Side-chain swaps in a minibinder against GvpU

The target was the gas vesicle accessory protein GvpU from Acetobacter.

Target sequence: MPEDKVFNNDEDFFLQNIVKLSNKFGVGFDITLLVSGVMVSGTLISGRDYYEGQGDVFLKLSKQEDSIEKTLGEFWKGFSAIYDAEENENITLEDVPAPAYIHLSNAQIVSGITITPQPPIAFWRGKISSVDGFFIGRVSPGAG

Starting binder (64 residues): SPRVDNMRRIMKDLLRNLKRALDDDAVDEGDEKFDRPLYRFVSYLYDLANKDEAGFDAWMMAQK

The predicted pose of the binder on its target:
Amino acid sequence: MPEDKVFNNDEDFFLQNIVKLSNKFGVGFDITLLVSGVMVSGTLISGRDYYEGQGDVFLKLSKQEDSIEKTLGEFWKGFSAIYDAEENENITLEDVPAPAYIHLSNAQIVSGITITPQPPIAFWRGKISSVDGFFIGRVSPGAG
Amino acid sequence: SPRVDNMRRIMKDLLRNLKRALDDDAVDEGDEKFDRPLYRFVSYLYDLANKDEAGFDAWMMAQK
Repeated sequence: MPEDKVFNNDEDFFLQNIVKLSNKFGVGFDITLLVSGVMVSGTLISGRDYYEGQGDVFLKLSKQEDSIEKTLGEFWKGFSAIYDAEENENITLEDVPAPAYIHLSNAQIVSGITITPQPPIAFWRGKISSVDGFFIGRVSPGAG
Repeated sequence: SPRVDNMRRIMKDLLRNLKRALDDDAVDEGDEKFDRPLYRFVSYLYDLANKDEAGFDAWMMAQK
């Protein structure tokens, strides 16, 4: 019969709580994730900052008031509101809903000795359940 | 809750605006615009928000 302490989910408990901290308090630091056999290296950001930032990228591409880029940017920025509950002073970290996604800024893919792209990807998101491992810090080239 | 209701209303307006912008971009495509993945996705979300508000709210929260 299943036991409570033998029930595991597919999500790293420590990584989930790091993401909760980021979503609630805006805490950020460099982090590297192992995903599908490659490393994704970047700066941890909150989900709110991801949606706001990616939306701003789309807005900056807009050439006209009623362009697709402008409306896409506004739509992305509107999604930042899903994190309004996290900013509520009356909700403790324990009560923050478990996140499904982790967000990075200035992301780069590390595969073998290759680190791309340059410049880094402005905003990246991925599923926490797809992370096989992580470490704090950013991977940099070993030789100049 | 009133906060979720307000968020849904705002997101529906933004989806309508995005759908309109996609329609304008595809003015010469006729029915072929309906095969575009982005158009189908936006249309699906807008319909969900109108026909199944609880499902839309759950979908939004699942993007966290």

All structures and outcomes here were computed with a structure prediction model, not measured, and real binding may differ.

Mutant 1. With Leu18 to His in the binder's first helix and Lys64 to Gln at its C-terminus, the predicted interaction was essentially unaffected. The pose shifted, and His18 traded leucine's contacts with target Thr71, Leu72 and Phe75 for a hydrogen bond to the backbone of Asp66. Gln64 lost the salt bridge to target Glu86, but still hydrogen-bonded to the Ile82 backbone and also reached Pro97. Gains and losses may have cancelled, and the starting design remained the baseline.

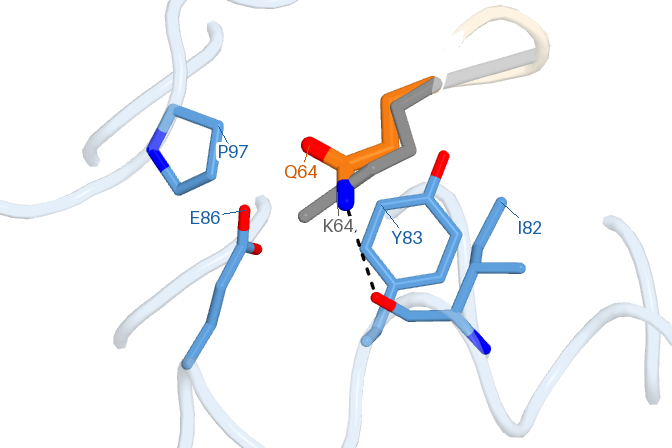
Lys64 to Gln, with the old side chain in gray, the new one in orange, and target Ile82, Tyr83, Glu86 and Pro97 in blue. The close-ups each come from a single predicted structure, whose polar contacts are dashed; the text counts only contacts that most of the models share.

Mutant 2. With Asp13 to Asn and Leu14 to Phe in the first helix, the binder was predicted to outperform the baseline by a wide margin. Leu14 had lain against target Glu74 and Phe75, whereas Phe14, in a shifted pose, met Thr71, Leu72 and Phe75. Asn13 only grazed Thr71, where aspartate had made no steady contact. The larger ring plausibly covered this mostly nonpolar patch better, although neither swap was tested alone. Both entered the baseline.

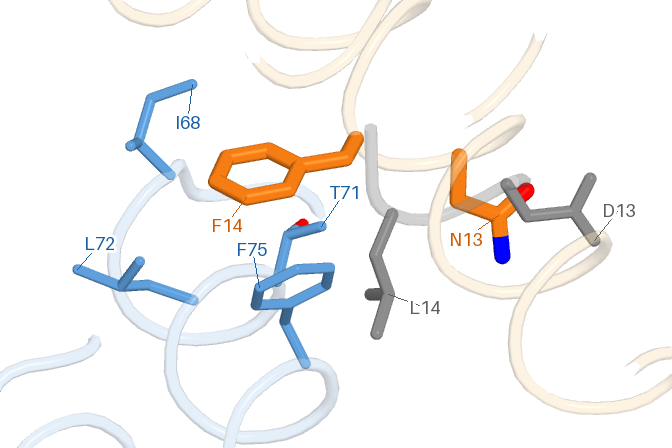
Leu14 to Phe and Asp13 to Asn near target Ile68, Thr71, Leu72 and Phe75, with the old binder laid onto the new pose.

Mutant 3. Ile10 to Val and Asn13 to Tyr, both in the first helix, amounted to a large loss in predicted binding. The model could not place this binder reliably, so its contacts were unknown. Ile10 had rested on target Glu74 and Phe75, which the shorter valine may have struggled to reach, while tyrosine added bulk beside Thr71. Neither swap was kept.

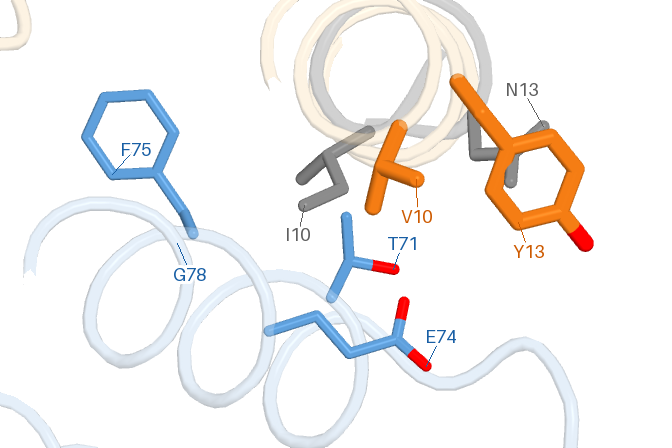
Ile10 to Val and Asn13 to Tyr near target Thr71, Glu74, Phe75 and Gly78, with the mutant laid onto the earlier design's pose.

Mutant 4. With Phe14 to Ser in the first helix and Gln63 to Leu in the third, the modelled grip was far weaker. The pose shifted, and the small Ser14 retained target Phe75 but lost Thr71 and Leu72. Leu63 still touched Phe79 and bonded to Arg125 through its backbone, but the backbone bond to Tyr51 and glutamine's side-chain bond to Arg125 disappeared. Either set of losses could have mattered, and the baseline stood.

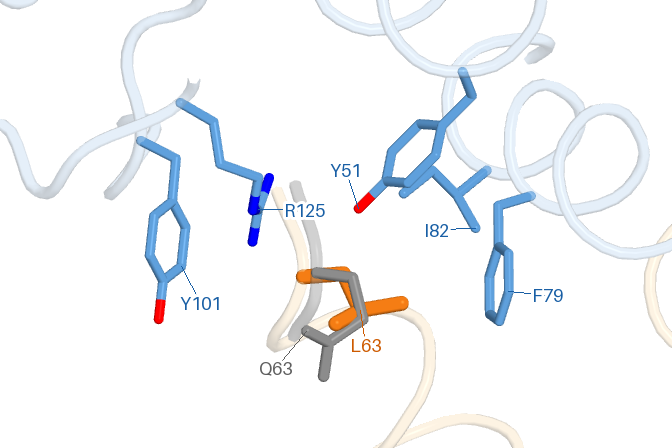
Gln63 to Leu beside target Tyr51, Phe79, Ile82, Tyr101 and Arg125.

Mutant 5. For Phe14 to Thr together with Lys64 to Val, the prediction was much looser binding. No dependable pose emerged. Threonine probably covered less of target Thr71, Leu72 and Phe75 than the ring had, and valine could offer neither lysine's hydrogen bond to the Ile82 backbone nor its charge for Glu86. The pair was discarded.

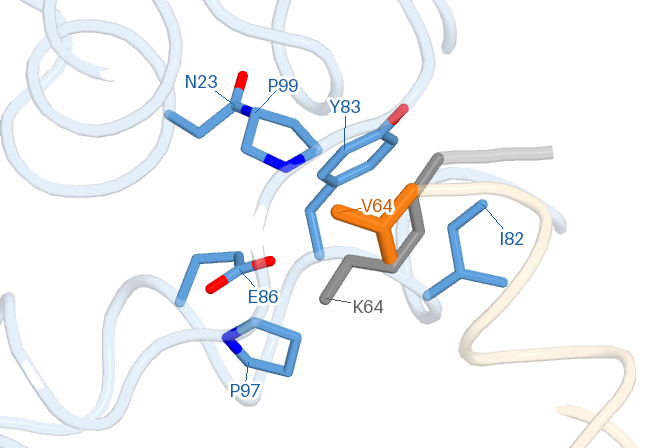
Lys64 to Val beside target Asn23, Ile82, Tyr83, Glu86, Pro97 and Pro99.

Mutant 6. When Ile10 to Gln in the first helix was combined with Leu45 to Ile in the second, predicted binding worsened sharply. Both original residues had touched target Phe75. Gln10 kept only Glu74, Ile45 had no steady contact, and binder Phe14 also came away from Phe75. This suggested that the target's ring needed close nonpolar cover from both helices. The baseline was unchanged.

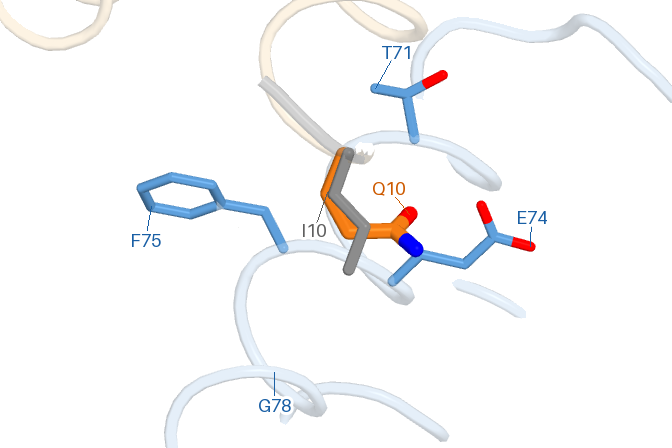
Ile10 to Gln beside target Thr71, Glu74, Phe75 and Gly78.

Mutant 7. With Arg3 to Ile early in the first helix and Lys64 to Arg, the computed interaction suffered. Ile3 left target Ala81 and Ile82 for Ile91 and Pro97. Arg64 preserved lysine's contacts, including the Glu86 salt bridge, and added a hydrogen bond to the Pro97 backbone. The contacts thus hinted at position 3 without settling the cause, and neither swap was adopted.

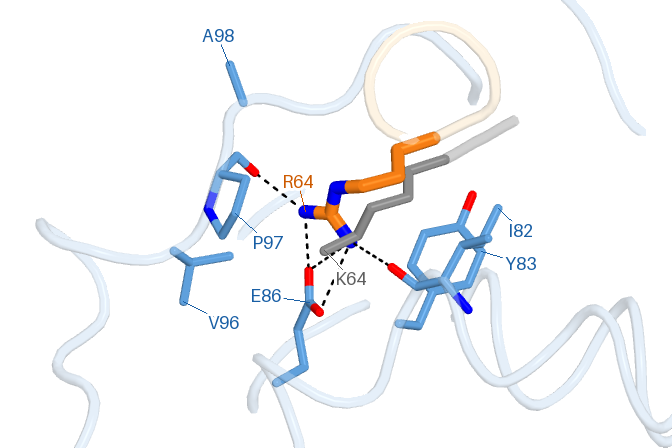
Lys64 to Arg beside target Ile82, Tyr83, Glu86, Val96, Pro97 and Ala98.

Mutant 8. With Lys64 to Ala as its only swap, the binder was predicted to fall far short of the baseline. Its position on the target became uncertain. Lysine had lain along target Ile82 and Tyr83, bonding to the Ile82 backbone and pairing with Glu86, while its main chain bonded to Ala100 and Tyr101. Since glutamine had been tolerated in mutant 1, length and hydrogen bonding seemed more important than charge alone. Lys64 was retained.

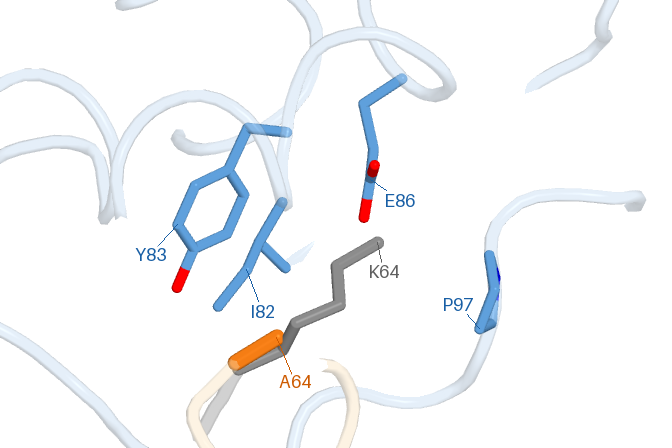
Lys64 to Ala beside target Ile82, Tyr83, Glu86 and Pro97.

Mutant 9. Phe14 to Arg with Gln63 to Tyr counted as a heavy loss for predicted binding. The model settled on no trustworthy arrangement. Arginine would have brought a charge to the patch around target Leu72 and Phe75, and tyrosine may have been too bulky to reproduce glutamine's hydrogen bond to Arg125. Both swaps were dropped.

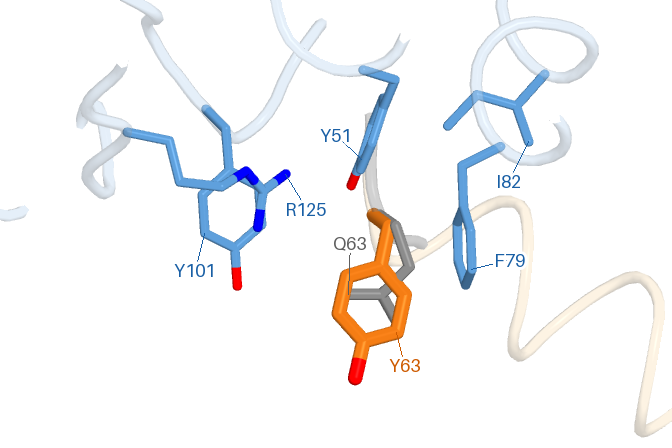
Gln63 to Tyr beside target Tyr51, Phe79, Ile82, Tyr101 and Arg125.

Mutant 10. With Arg3 to Leu and Met7 to Phe in the first helix, the binder was expected to hold the target far less well. Leu3 only brushed target Gly78, Ala81 and Ile82, whereas arginine had rested against the latter two. Phe7 met Phe75, Gly78 and Phe79, as methionine had, but binder Ile10 lost target Glu74 and binder Asn17 lost its packing against Asp66. A rigid ring may have seated the helix less well than flexible methionine. The baseline was kept.

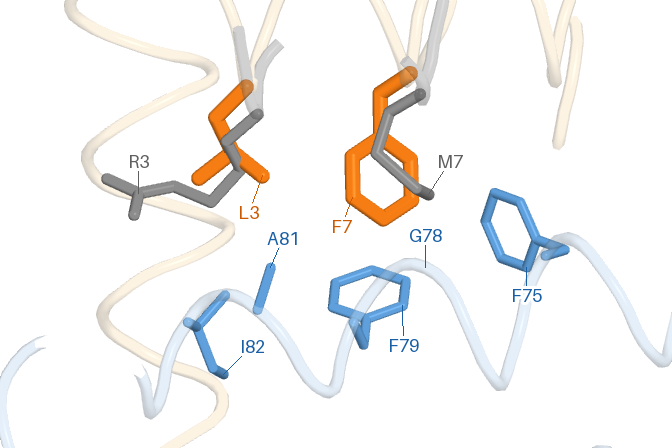
Met7 to Phe and Arg3 to Leu beside target Phe75, Gly78, Phe79, Ala81 and Ile82.

Mutant 11. As for Asn17 to Val, alone in the first helix, the prediction was tighter binding. Asparagine had hydrogen-bonded to target Thr71 and the backbone of Asp66. Valine gave up those bonds but nestled against Asp66, Ser67, Ile68 and Thr71, and binder Arg16 gained a salt bridge to Asp66. A compact nonpolar group apparently suited this junction of loop and helix better than an amide. This mutant became the baseline.

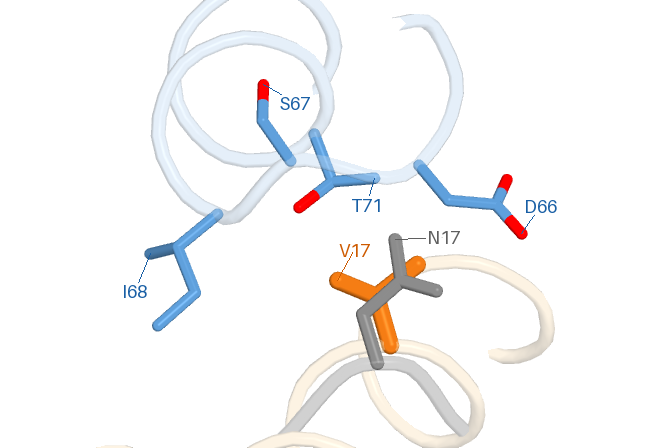
Asn17 to Val beside target Asp66, Ser67, Ile68 and Thr71.

Mutant 12. When Met60 to Glu and Ala62 to Gly were made in the third helix, predicted binding deteriorated greatly. The complex could not be modelled with confidence. Met60 had covered target Phe79 and Ile82, a poor setting for a carboxylate. Ala62 had only skimmed Ala100 and Tyr101, but glycine could have loosened the helix just before Gln63 and Lys64. Neither swap was carried forward.

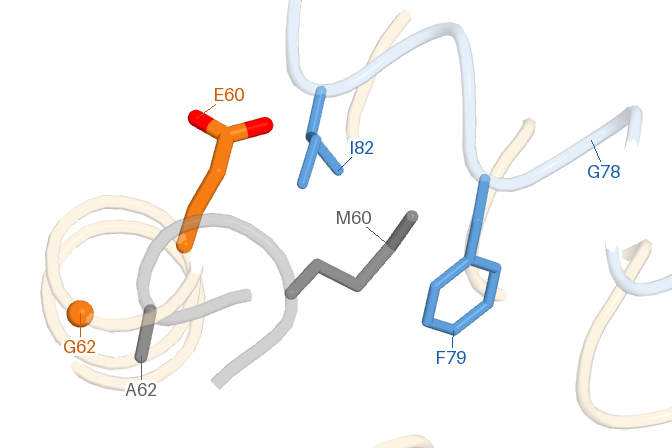
Met60 to Glu and Ala62 to Gly, with target Gly78, Phe79 and Ile82.

Mutant 13. With Val17 to Asn and, in the third helix, Trp59 to Tyr, the modelled interaction weakened. Asn17 regained its bond to the backbone of target Asp66 but lacked valine's contacts with Ser67, Ile68 and Thr71, and the salt bridge from binder Arg16 vanished. Tyr59 touched Phe79 as tryptophan had. Undoing mutant 11 could have accounted for the decline, leaving tyrosine's effect unclear. The baseline held.

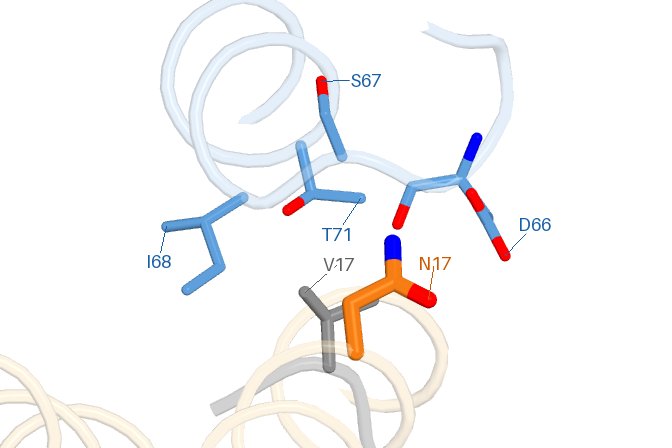
Val17 to Asn beside target Asp66, Ser67, Ile68 and Thr71.

Mutant 14. With Asp35 to Tyr in the second helix and Trp59 to Phe in the third, the binder was predicted to surpass the baseline. Asp35 had made no steady contact, whereas Tyr35 reached target Ile68. Phe59 kept the contact with Phe79, and binder Arg3 lost a hydrogen bond to the Ala81 backbone. Extra cover for the nonpolar Ile68 was a plausible cause, though the smaller ring at 59 may also have fitted better. Both swaps joined the baseline.

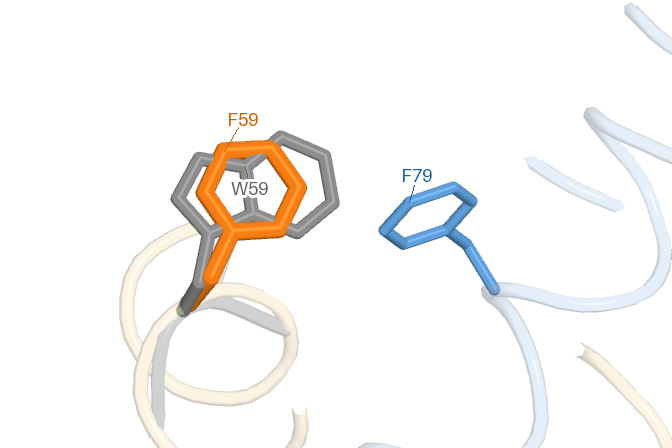
Trp59 to Phe beside target Phe79.

Mutant 15. Leu18 to Phe in the first helix with Met60 to Asn in the third represented a large setback for predicted binding. Phe18 added target Leu72 to leucine's contact with Ile68, and Asn60 still touched Phe79 and Ile82. Binder Val42 gained target Phe75, but Leu45 lost it, Val17 lost Ser67 and Arg3 lost Ile82. The ring may have displaced its neighbors, or the amide may have suited a nonpolar surface poorly. The pair was not kept.

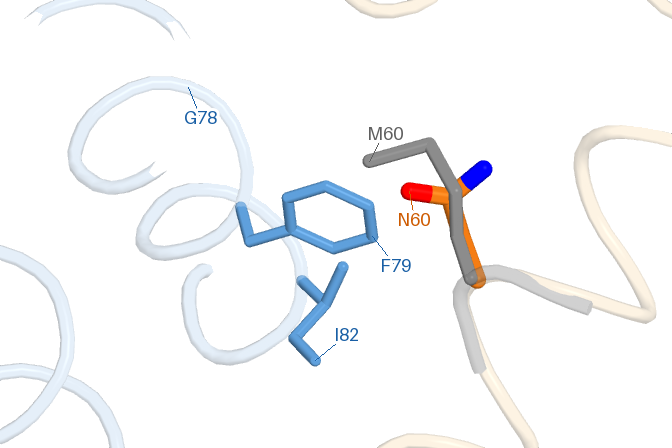
Met60 to Asn beside target Gly78, Phe79 and Ile82.

Mutant 16. With Phe14 to Glu and Lys64 to Trp, the expected grip was much poorer. Glu14 touched only target Thr71, giving up Leu72 and Phe75. Trp64 spread onto Pro97 and Pro99, bonded to the Pro97 backbone and kept the main-chain bonds to Ala100 and Tyr101. However, it lost the Glu86 salt bridge and the hydrogen bonds to Ile82 and Tyr83. The added surface apparently failed to offset the losses at the two positions, and the baseline remained.

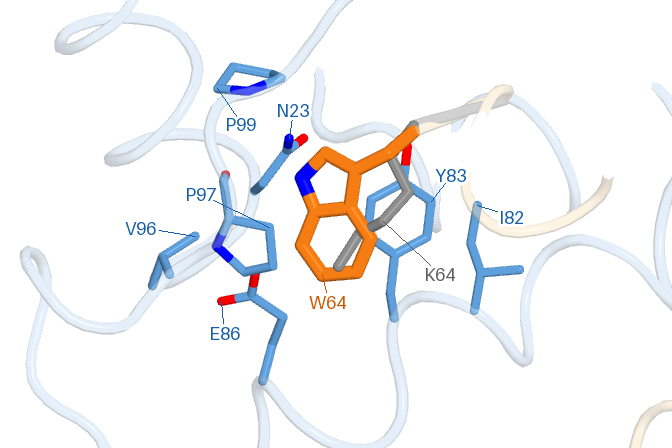
Lys64 to Trp beside target Asn23, Ile82, Tyr83, Glu86, Val96, Pro97 and Pro99.

The best design overall was mutant 14, carrying Asp13 to Asn, Leu14 to Phe, Asn17 to Val, Asp35 to Tyr and Trp59 to Phe. It was predicted to bind far better than the starting design, with a confidently modelled interface.

Final binder: SPRVDNMRRIMKNFLRVLKRALDDDAVDEGDEKFYRPLYRFVSYLYDLANKDEAGFDAFMMAQK

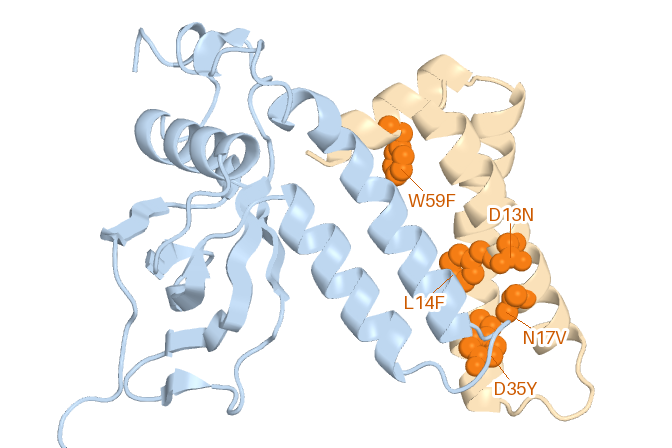
The whole final complex, with the target in pale blue, the binder in pale orange, and side chains that differ from the start as orange spheres.

The predictions favored nonpolar cover along the target's helical face from Ile68 to Ile82. Binder Met7, Ile10, Met11, Phe14 and Leu45 surrounded target Phe75, while Phe59, Met60 and Met61 lay over Phe79 and Ile82. Near target Ile68, a compact valine was preferred to asparagine at binder position 17, with Leu18 and Tyr35 alongside. Polar contacts secured both ends: binder Arg16 and Arg20 paired with target Asp66, Gln63 bonded to Tyr51 and Arg125, and Lys64 engaged Ile82, Tyr83, Glu86, Ala100 and Tyr101. Position 64 appeared to need a long, flexible, hydrogen-bonding side chain.

The clearest swap to avoid was alanine at binder position 64. The predictions also disfavored small or charged residues at 14, shorter or polar ones at 10, polar ones at 60, aliphatic replacements for Arg3, and leucine or tyrosine at 63, although all of these came from paired swaps. Added bulk was no general remedy, since mutants with phenylalanine at 7 or 18 fared poorly in the model.